The target is a ribosomal subunit interface protein from Sutterellaceae: MTAQIVFHGINRSAAVEAAVNEKLEGLAKFDNQIGPCKVTVTQEGHQTMGPFTIRVDLVASGRNLIVTRTNQDVMAALTESFDTIRRSVVEEADKRRQH

The starting design is a 94-residue minibinder: SNLDDGFDIAYIPPRIYKENGKKVLSIDISMKAKTKKGLIKALKHARKTAKEIIKENPDVDEIVLIFYLDIKDEKLKKIANKEIDKFYKELKNQ

Backbone model:
Amino acid sequence: MTAQIVFHGINRSAAVEAAVNEKLEGLAKFDNQIGPCKVTVTQEGHQTMGPFTIRVDLVASGRNLIVTRTNQDVMAALTESFDTIRRSVVEEADKRRQH
Amino acid sequence: SNLDDGFDIAYIPPRIYKENGKKVLSIDISMKAKTKKGLIKALKHARKTAKEIIKENPDVDEIVLIFYLDIKDEKLKKIANKEIDKFYKELKNQ
């Protein structure tokens, strides 16, 4: 399973791409309803410096999940984004929803 | 639940947790819309509710919104994505 990855203001990075796909594989092991994933990496700083914003658009259980995180370090922003998805994971979020 | 108005929206109780020494407020917003009018109402409701929750939790270092969109129409999904991006940018500038 691989994500679509878009880079804005920064050159493509094989290390970032590998980390995204590793995080996505980890989610897929946790939840078998994970579908298409798009990750947008935006450098908001200058040269090689942060801040970096990671937006994840993920199809899970037939719904589109959208998470955005910003950090001075691109790998930290990536980890925060996928940790945010996992904390709010479809099952925990669904279990807490009252109707 | 507002399906009679062309949308449905639900919230999880907001969560506060520590992440890398920061106090983070997380707000999960689930919405369903079948019409543009319904989508606009859902997004307006989401912005108002999120702002109220943020106001009630003034001591957090970071605010995270998580959207769960159950929208079938591709044109409506594009509108939602654009409006959600605007809201994220608004919060980042706070």

The site spans a target sheet and the helix beside it. The binder's fourth strand pairs with that sheet, its Phe67 and Leu69 making backbone hydrogen bonds to target Ile66 and Asn64. Around this seam lie the target's Arg55, Arg63, Arg69, Arg87 and Glu80. All structures and binding effects here are computed predictions, not measurements.

What does E62Q/V64M/N81K do to the starting design?

It brings a large predicted loss. Originally, binder Glu62 forms a salt bridge with target Arg69, binder Val64 rests against that arginine, and binder Asn81 hydrogen-bonds to target Arg55. The variant cannot be placed reliably, so its contacts are unknown, and the start remains the running best.

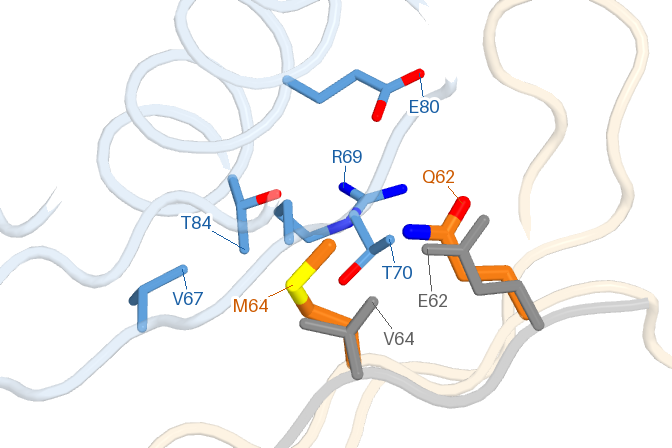
V64M and E62Q are laid onto the earlier pose near target Arg69 and Glu80, with old side chains gray, new ones orange and target residues blue. The close-ups each come from a single predicted structure, whose polar contacts are dashed; the text counts only contacts that most of the models share.

How does S30E fare?

It gives a predicted gain and becomes the running best. On the binder's third strand, serine's hydrogen bond to target Arg63 becomes a salt bridge, so charge pairing probably helps. Binder Tyr88 also gains a hydrogen bond to the backbone of target Thr70.

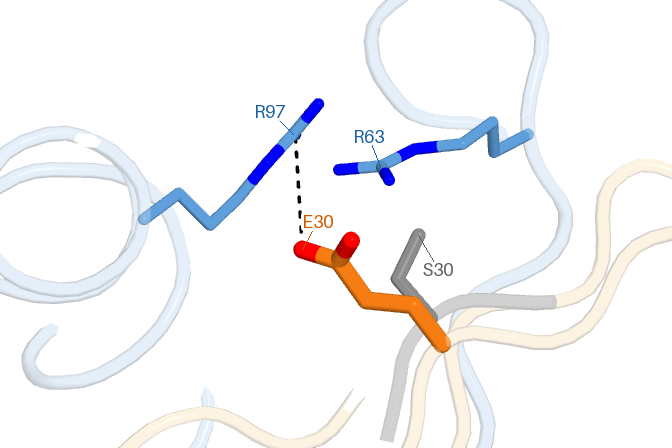
S30E is shown with target Arg63 and Arg97.

What comes of adding K22E/L69F/I84V?

A large loss is predicted. Binder position 22 gives up its salt bridge to target Glu80, while binder positions 69 and 84 still touch target Ile66. The charge reversal or the reshaped packing could be responsible.

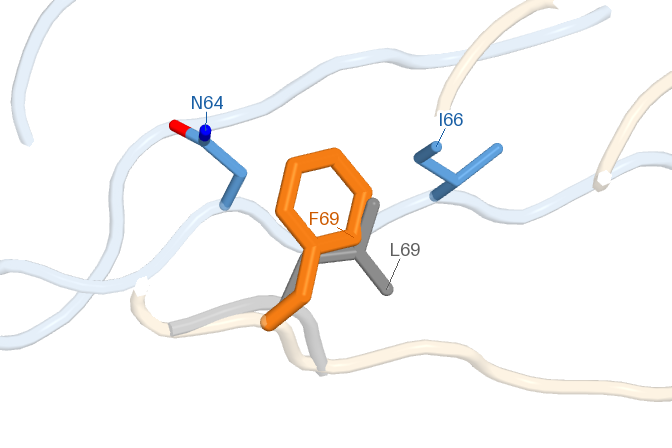
L69F appears beside target Asn64 and Ile66.

And P14S/E19R/K92R?

The predicted loss is large, and the binder sits differently. Binder Glu19 pairs with target Arg69 and Arg87, which may repel an arginine; the replacement lies against target Glu25 instead. Binder position 92 leaves target Glu44 for Pro36, and binder position 14 makes no lasting contact either way.

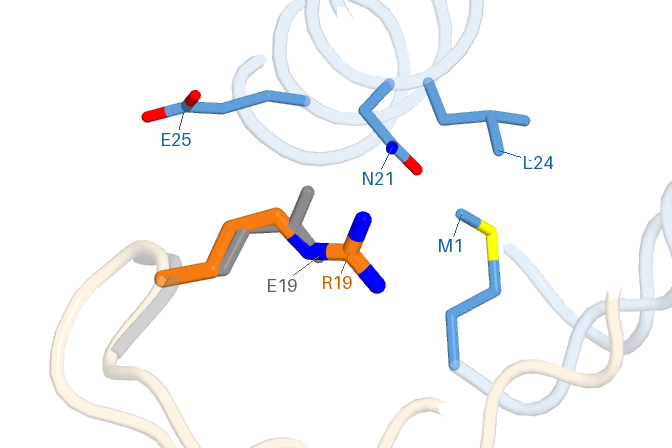
E19R is shown near target Asn21, Leu24 and Glu25, with the old binder laid onto the new pose.

Where does Y68D/Y88L lead?

The prediction is about level, and the changes are not kept. Binder Asp68 still lies against target Arg63 and Leu65 and gains a salt bridge to that arginine, but nears the like-charged target Glu92. Binder Glu30 switches from target Arg63 to Lys95. Binder Leu88 only grazes target Thr68 and lacks tyrosine's hydrogen bonds to target Thr70. These effects may cancel.

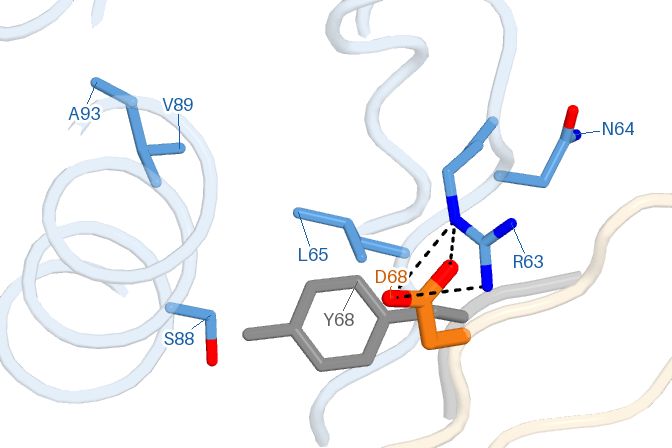
Y68D is drawn with target residues including Arg63, Leu65 and Ser88.

What happens with E19R/D85Y/K92H?

This design shows a large predicted loss, with no dependable placement. It replaces binder Glu19 and Lys92, which both make salt bridges, and binder Asp85, which only brushes target Arg55. Reversing the charge at binder position 19 is again a suspect, though not isolated.

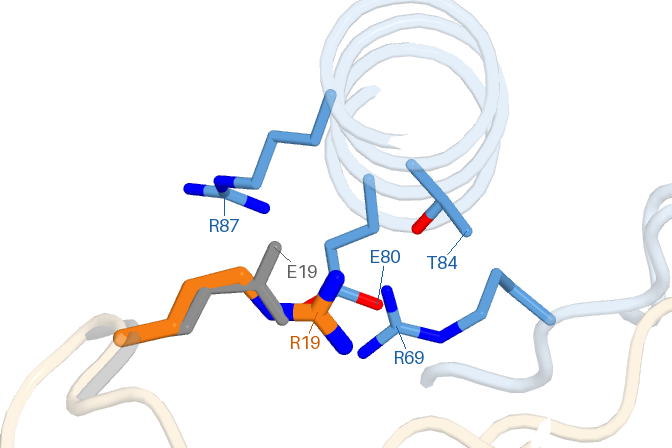
E19R is overlaid on the earlier pose, near target Arg69, Glu80 and Arg87.

What is the effect of I53T?

Predicted binding is essentially unchanged, and the running best stands. Neither side chain at this position in the binder's first helix steadily touches the target. Binder Tyr88 loses its bond to the backbone of target Thr70, suggesting that bond is dispensable.

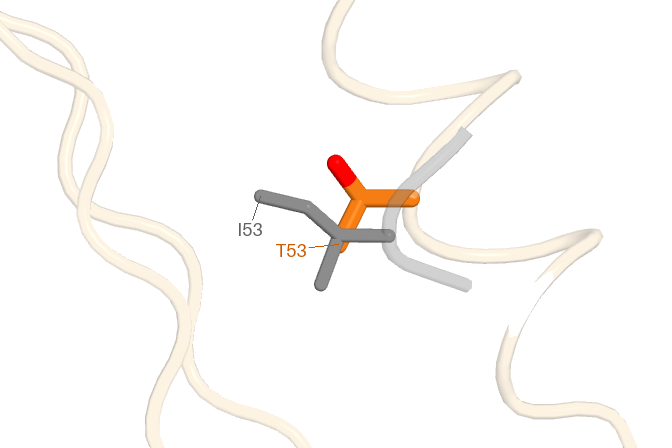
I53T is shown with no target residue close enough to draw.

How about V64Q/D70Y/N81K?

The result is a large predicted loss. In the running best, these binder positions meet target Arg69, Arg63 and Arg55, respectively. Lysine beside target Arg55 could be repelled, but without a trustworthy model of the complex the cause stays open.

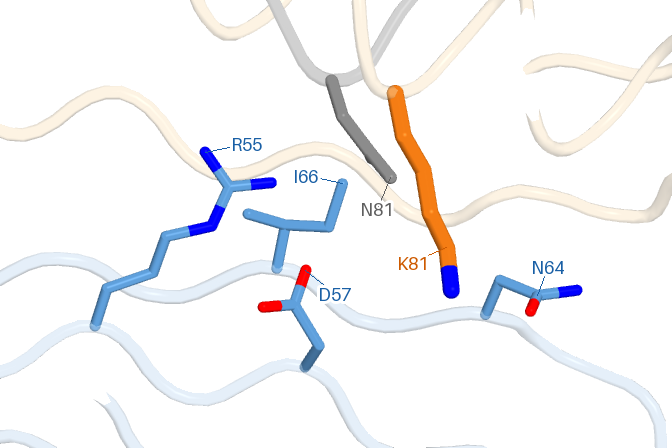
N81K appears with target Arg55, Asp57, Asn64 and Ile66.

What does V64A do on its own?

It causes a large predicted loss. Valine on the binder's fourth strand nestles against target Arg69, whereas alanine scarcely reaches target Arg69 or Thr84. Valine's branched side chain probably supplies needed packing against the arginine's hydrocarbon stem.

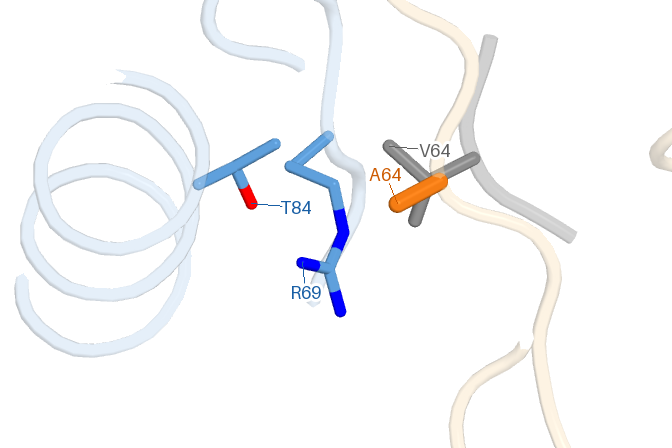
V64A is shown with target Arg69 and Thr84.

How does E30Q/V64K turn out?

A large loss is predicted, and no convincing binding arrangement emerges. Glutamine lacks the charge that binder Glu30 offers target Arg63, and lysine would put a positive charge where binder Val64 meets target Arg69. Either could contribute.

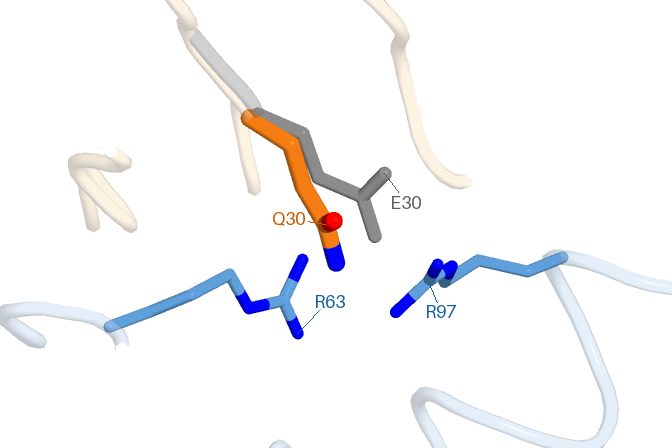
E30Q is laid onto the earlier pose beside target Arg63 and Arg97.

What follows from D70Q/N81E?

The pair yields a predicted loss. Binder position 70 still touches target Arg63. On the binder's second helix, Glu81 trades asparagine's hydrogen bonds to target Arg55 for a salt bridge, but sits near target Asp57, whose repulsion may outweigh the new pairing.

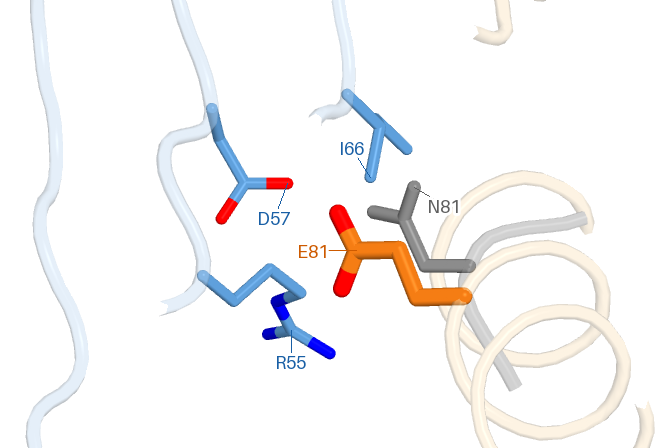
N81E is drawn with target Arg55, Asp57 and Ile66.

And F67M?

It produces a predicted loss. The backbone bond to target Ile66 survives, while binder Asp70 loses touch with target Arg63. The ring may help support the binder's pairing strand, though the contacts do not establish this.

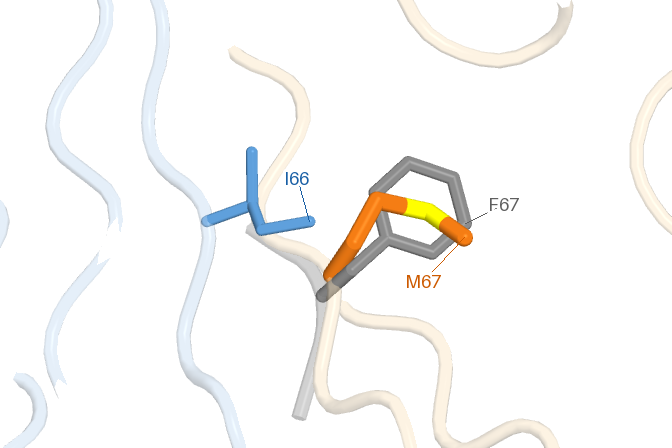
F67M appears beside target Ile66.

What does Y17Q/I84W/K92F bring?

It brings a large predicted loss and leaves the binder's position uncertain. Beforehand, binder Tyr17 leans on target Arg87, binder Ile84 covers target Ile66, and binder Lys92 pairs with target Glu44. Tryptophan might crowd the seam, but its effect cannot be separated from the others.

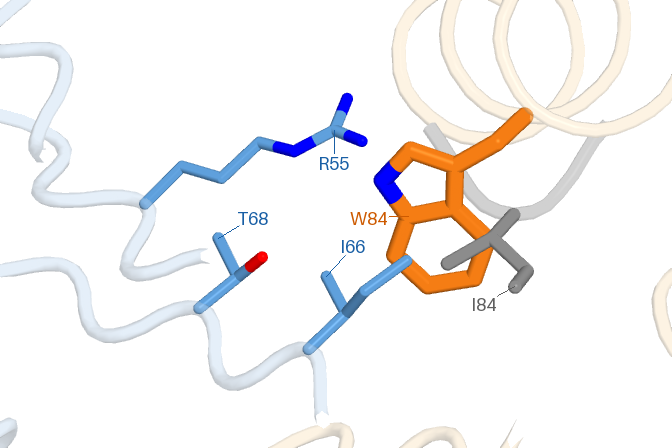
I84W is shown with target Arg55, Ile66 and Thr68.

How does F67N/Y88H compare with the running best?

The predicted loss is large, with no reliable complex to inspect. Binder Tyr88 ordinarily meets target Thr53, Thr68 and Thr70, yet an earlier design tolerates leucine there. Since methionine alone at binder position 67 is unfavorable, polar asparagine in that strand seems the likelier cause.

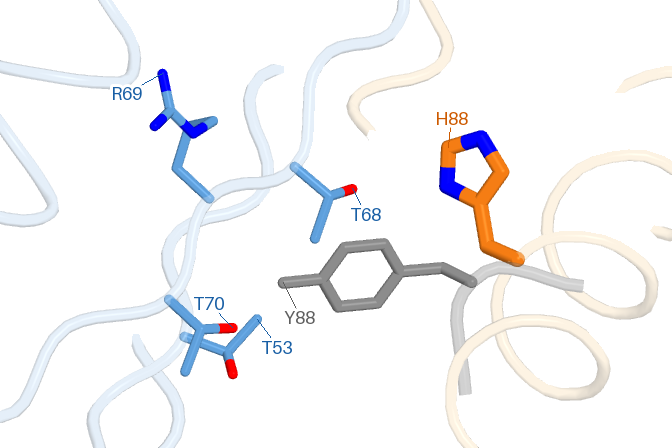
Y88H is drawn with target Thr53, Thr68, Arg69 and Thr70.

What happens with I66V/Y68L/D85S?

A predicted gain makes this the running best. Binder Val66 keeps contact with target Val67 but releases target Thr84. Binder Leu68 retains tyrosine's packing against target Arg63 and Leu65 and also reaches target Glu92. Binder Ser85 hydrogen-bonds to target Arg55, which aspartate hardly touches, and binder Ser26 gains a bond to target Arg87. Smaller side chains may let the surfaces settle together, though no single change can be credited.

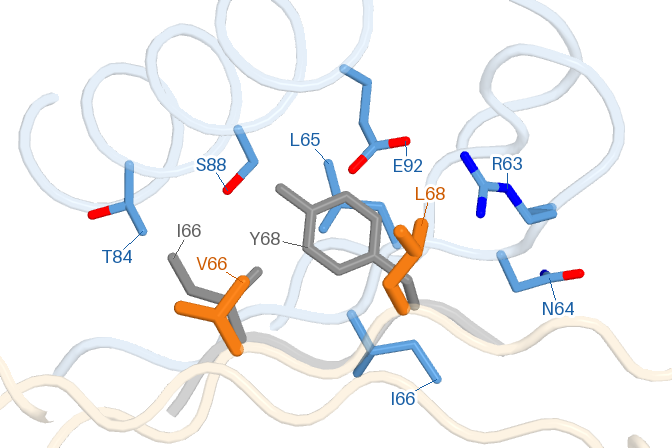
Y68L and I66V are shown with target residues including Arg63, Leu65, Thr84 and Glu92.

What comes of S26E/K86E?

It earns a predicted gain, and both changes are carried forward. On the binder's third strand, Glu26 turns the hydrogen bond to target Arg87 into a salt bridge. Binder position 86 has no steady contact before or after, so the bridge is the more plausible explanation, though it is not tested alone.

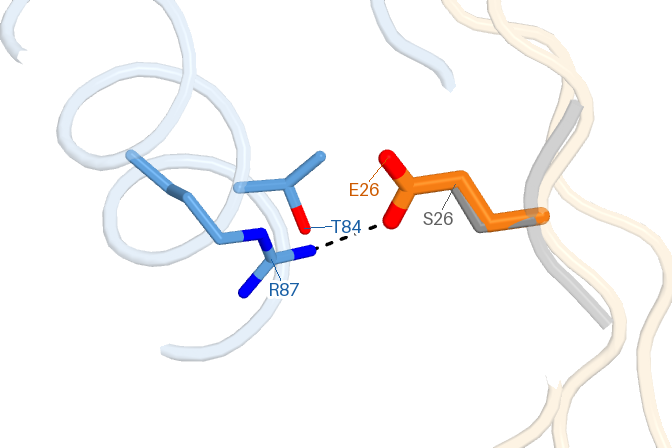
S26E appears with target Thr84 and Arg87.

Where does I16V/K92R lead?

The prediction holds about steady, so neither change is kept. Binder position 16 stays off the interface. Binder Arg92 gives up lysine's salt bridge to target Glu44 and rests on target Thr70, to which binder Tyr88 gains a hydrogen bond, apparently an even trade.

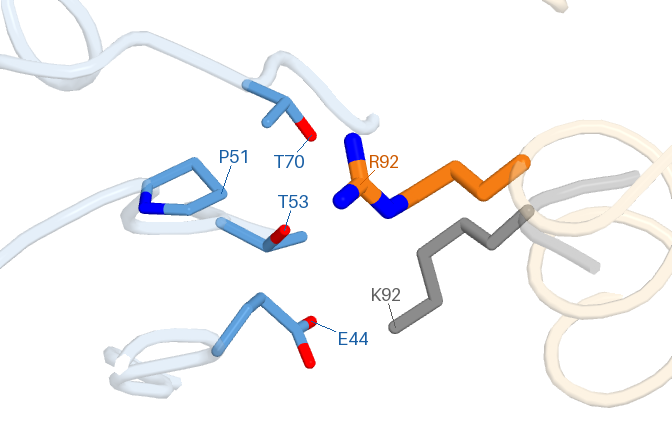
K92R is drawn with target Glu44, Pro51, Thr53 and Thr70.

How does L69W fare?

It suffers a large predicted loss. Tryptophan keeps leucine's backbone bond to target Asn64 and its contact with target Ile66, and adds packing against that asparagine, while binder Asp70 slips off target Arg63. These contacts hardly explain the size of the loss; excess bulk is a possibility that also fits the design containing L69F.

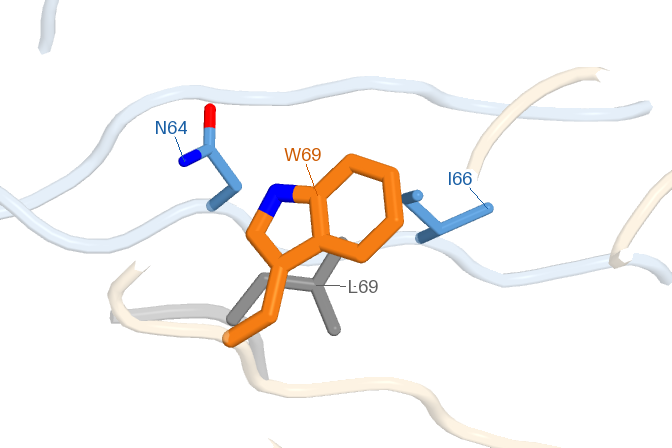
L69W is shown beside target Asn64 and Ile66.

The best design overall carries S26E/S30E/I66V/Y68L/D85S/K86E, a large predicted gain over the start, with a confidently modelled interface: SNLDDGFDIAYIPPRIYKENGKKVLEIDIEMKAKTKKGLIKALKHARKTAKEIIKENPDVDEIVLVFLLDIKDEKLKKIANKEISEFYKELKNQ

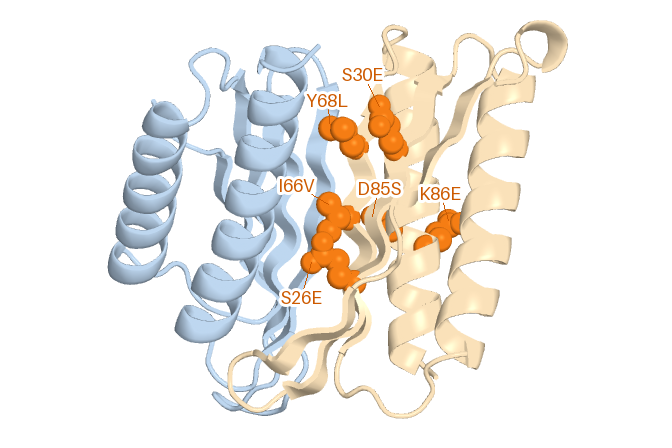
The whole final complex shows the target in pale blue and the binder in pale orange, with side chains that differ from the start as orange spheres.

What, then, does this target want from a binder?

The predictions favor a strand paired with target Asn64 and Ile66 and lined with well-fitted hydrophobic side chains. Single changes support binder Val64, Phe67 and Leu69. Binder Val66, Leu68 and Ser85 are favored as a group, while binder Ile84 covers target Ile66.

Around that strand, they favor glutamates facing arginines: binder Glu30 at target Arg63, binder Glu26 at target Arg87, and binder Glu19 and Glu62 at target Arg69. Target Arg55, with its acidic neighbor Asp57, seems better served by neutral hydrogen-bonding partners such as binder Asn81 and Ser85.

On the binder, the predictions argue against shrinking Val64, removing the ring of Phe67 or enlarging Leu69. Less certainly, because these changes come only in combinations, they also discourage reversing the charge of Glu19 or Lys22, or placing either charge at position 81.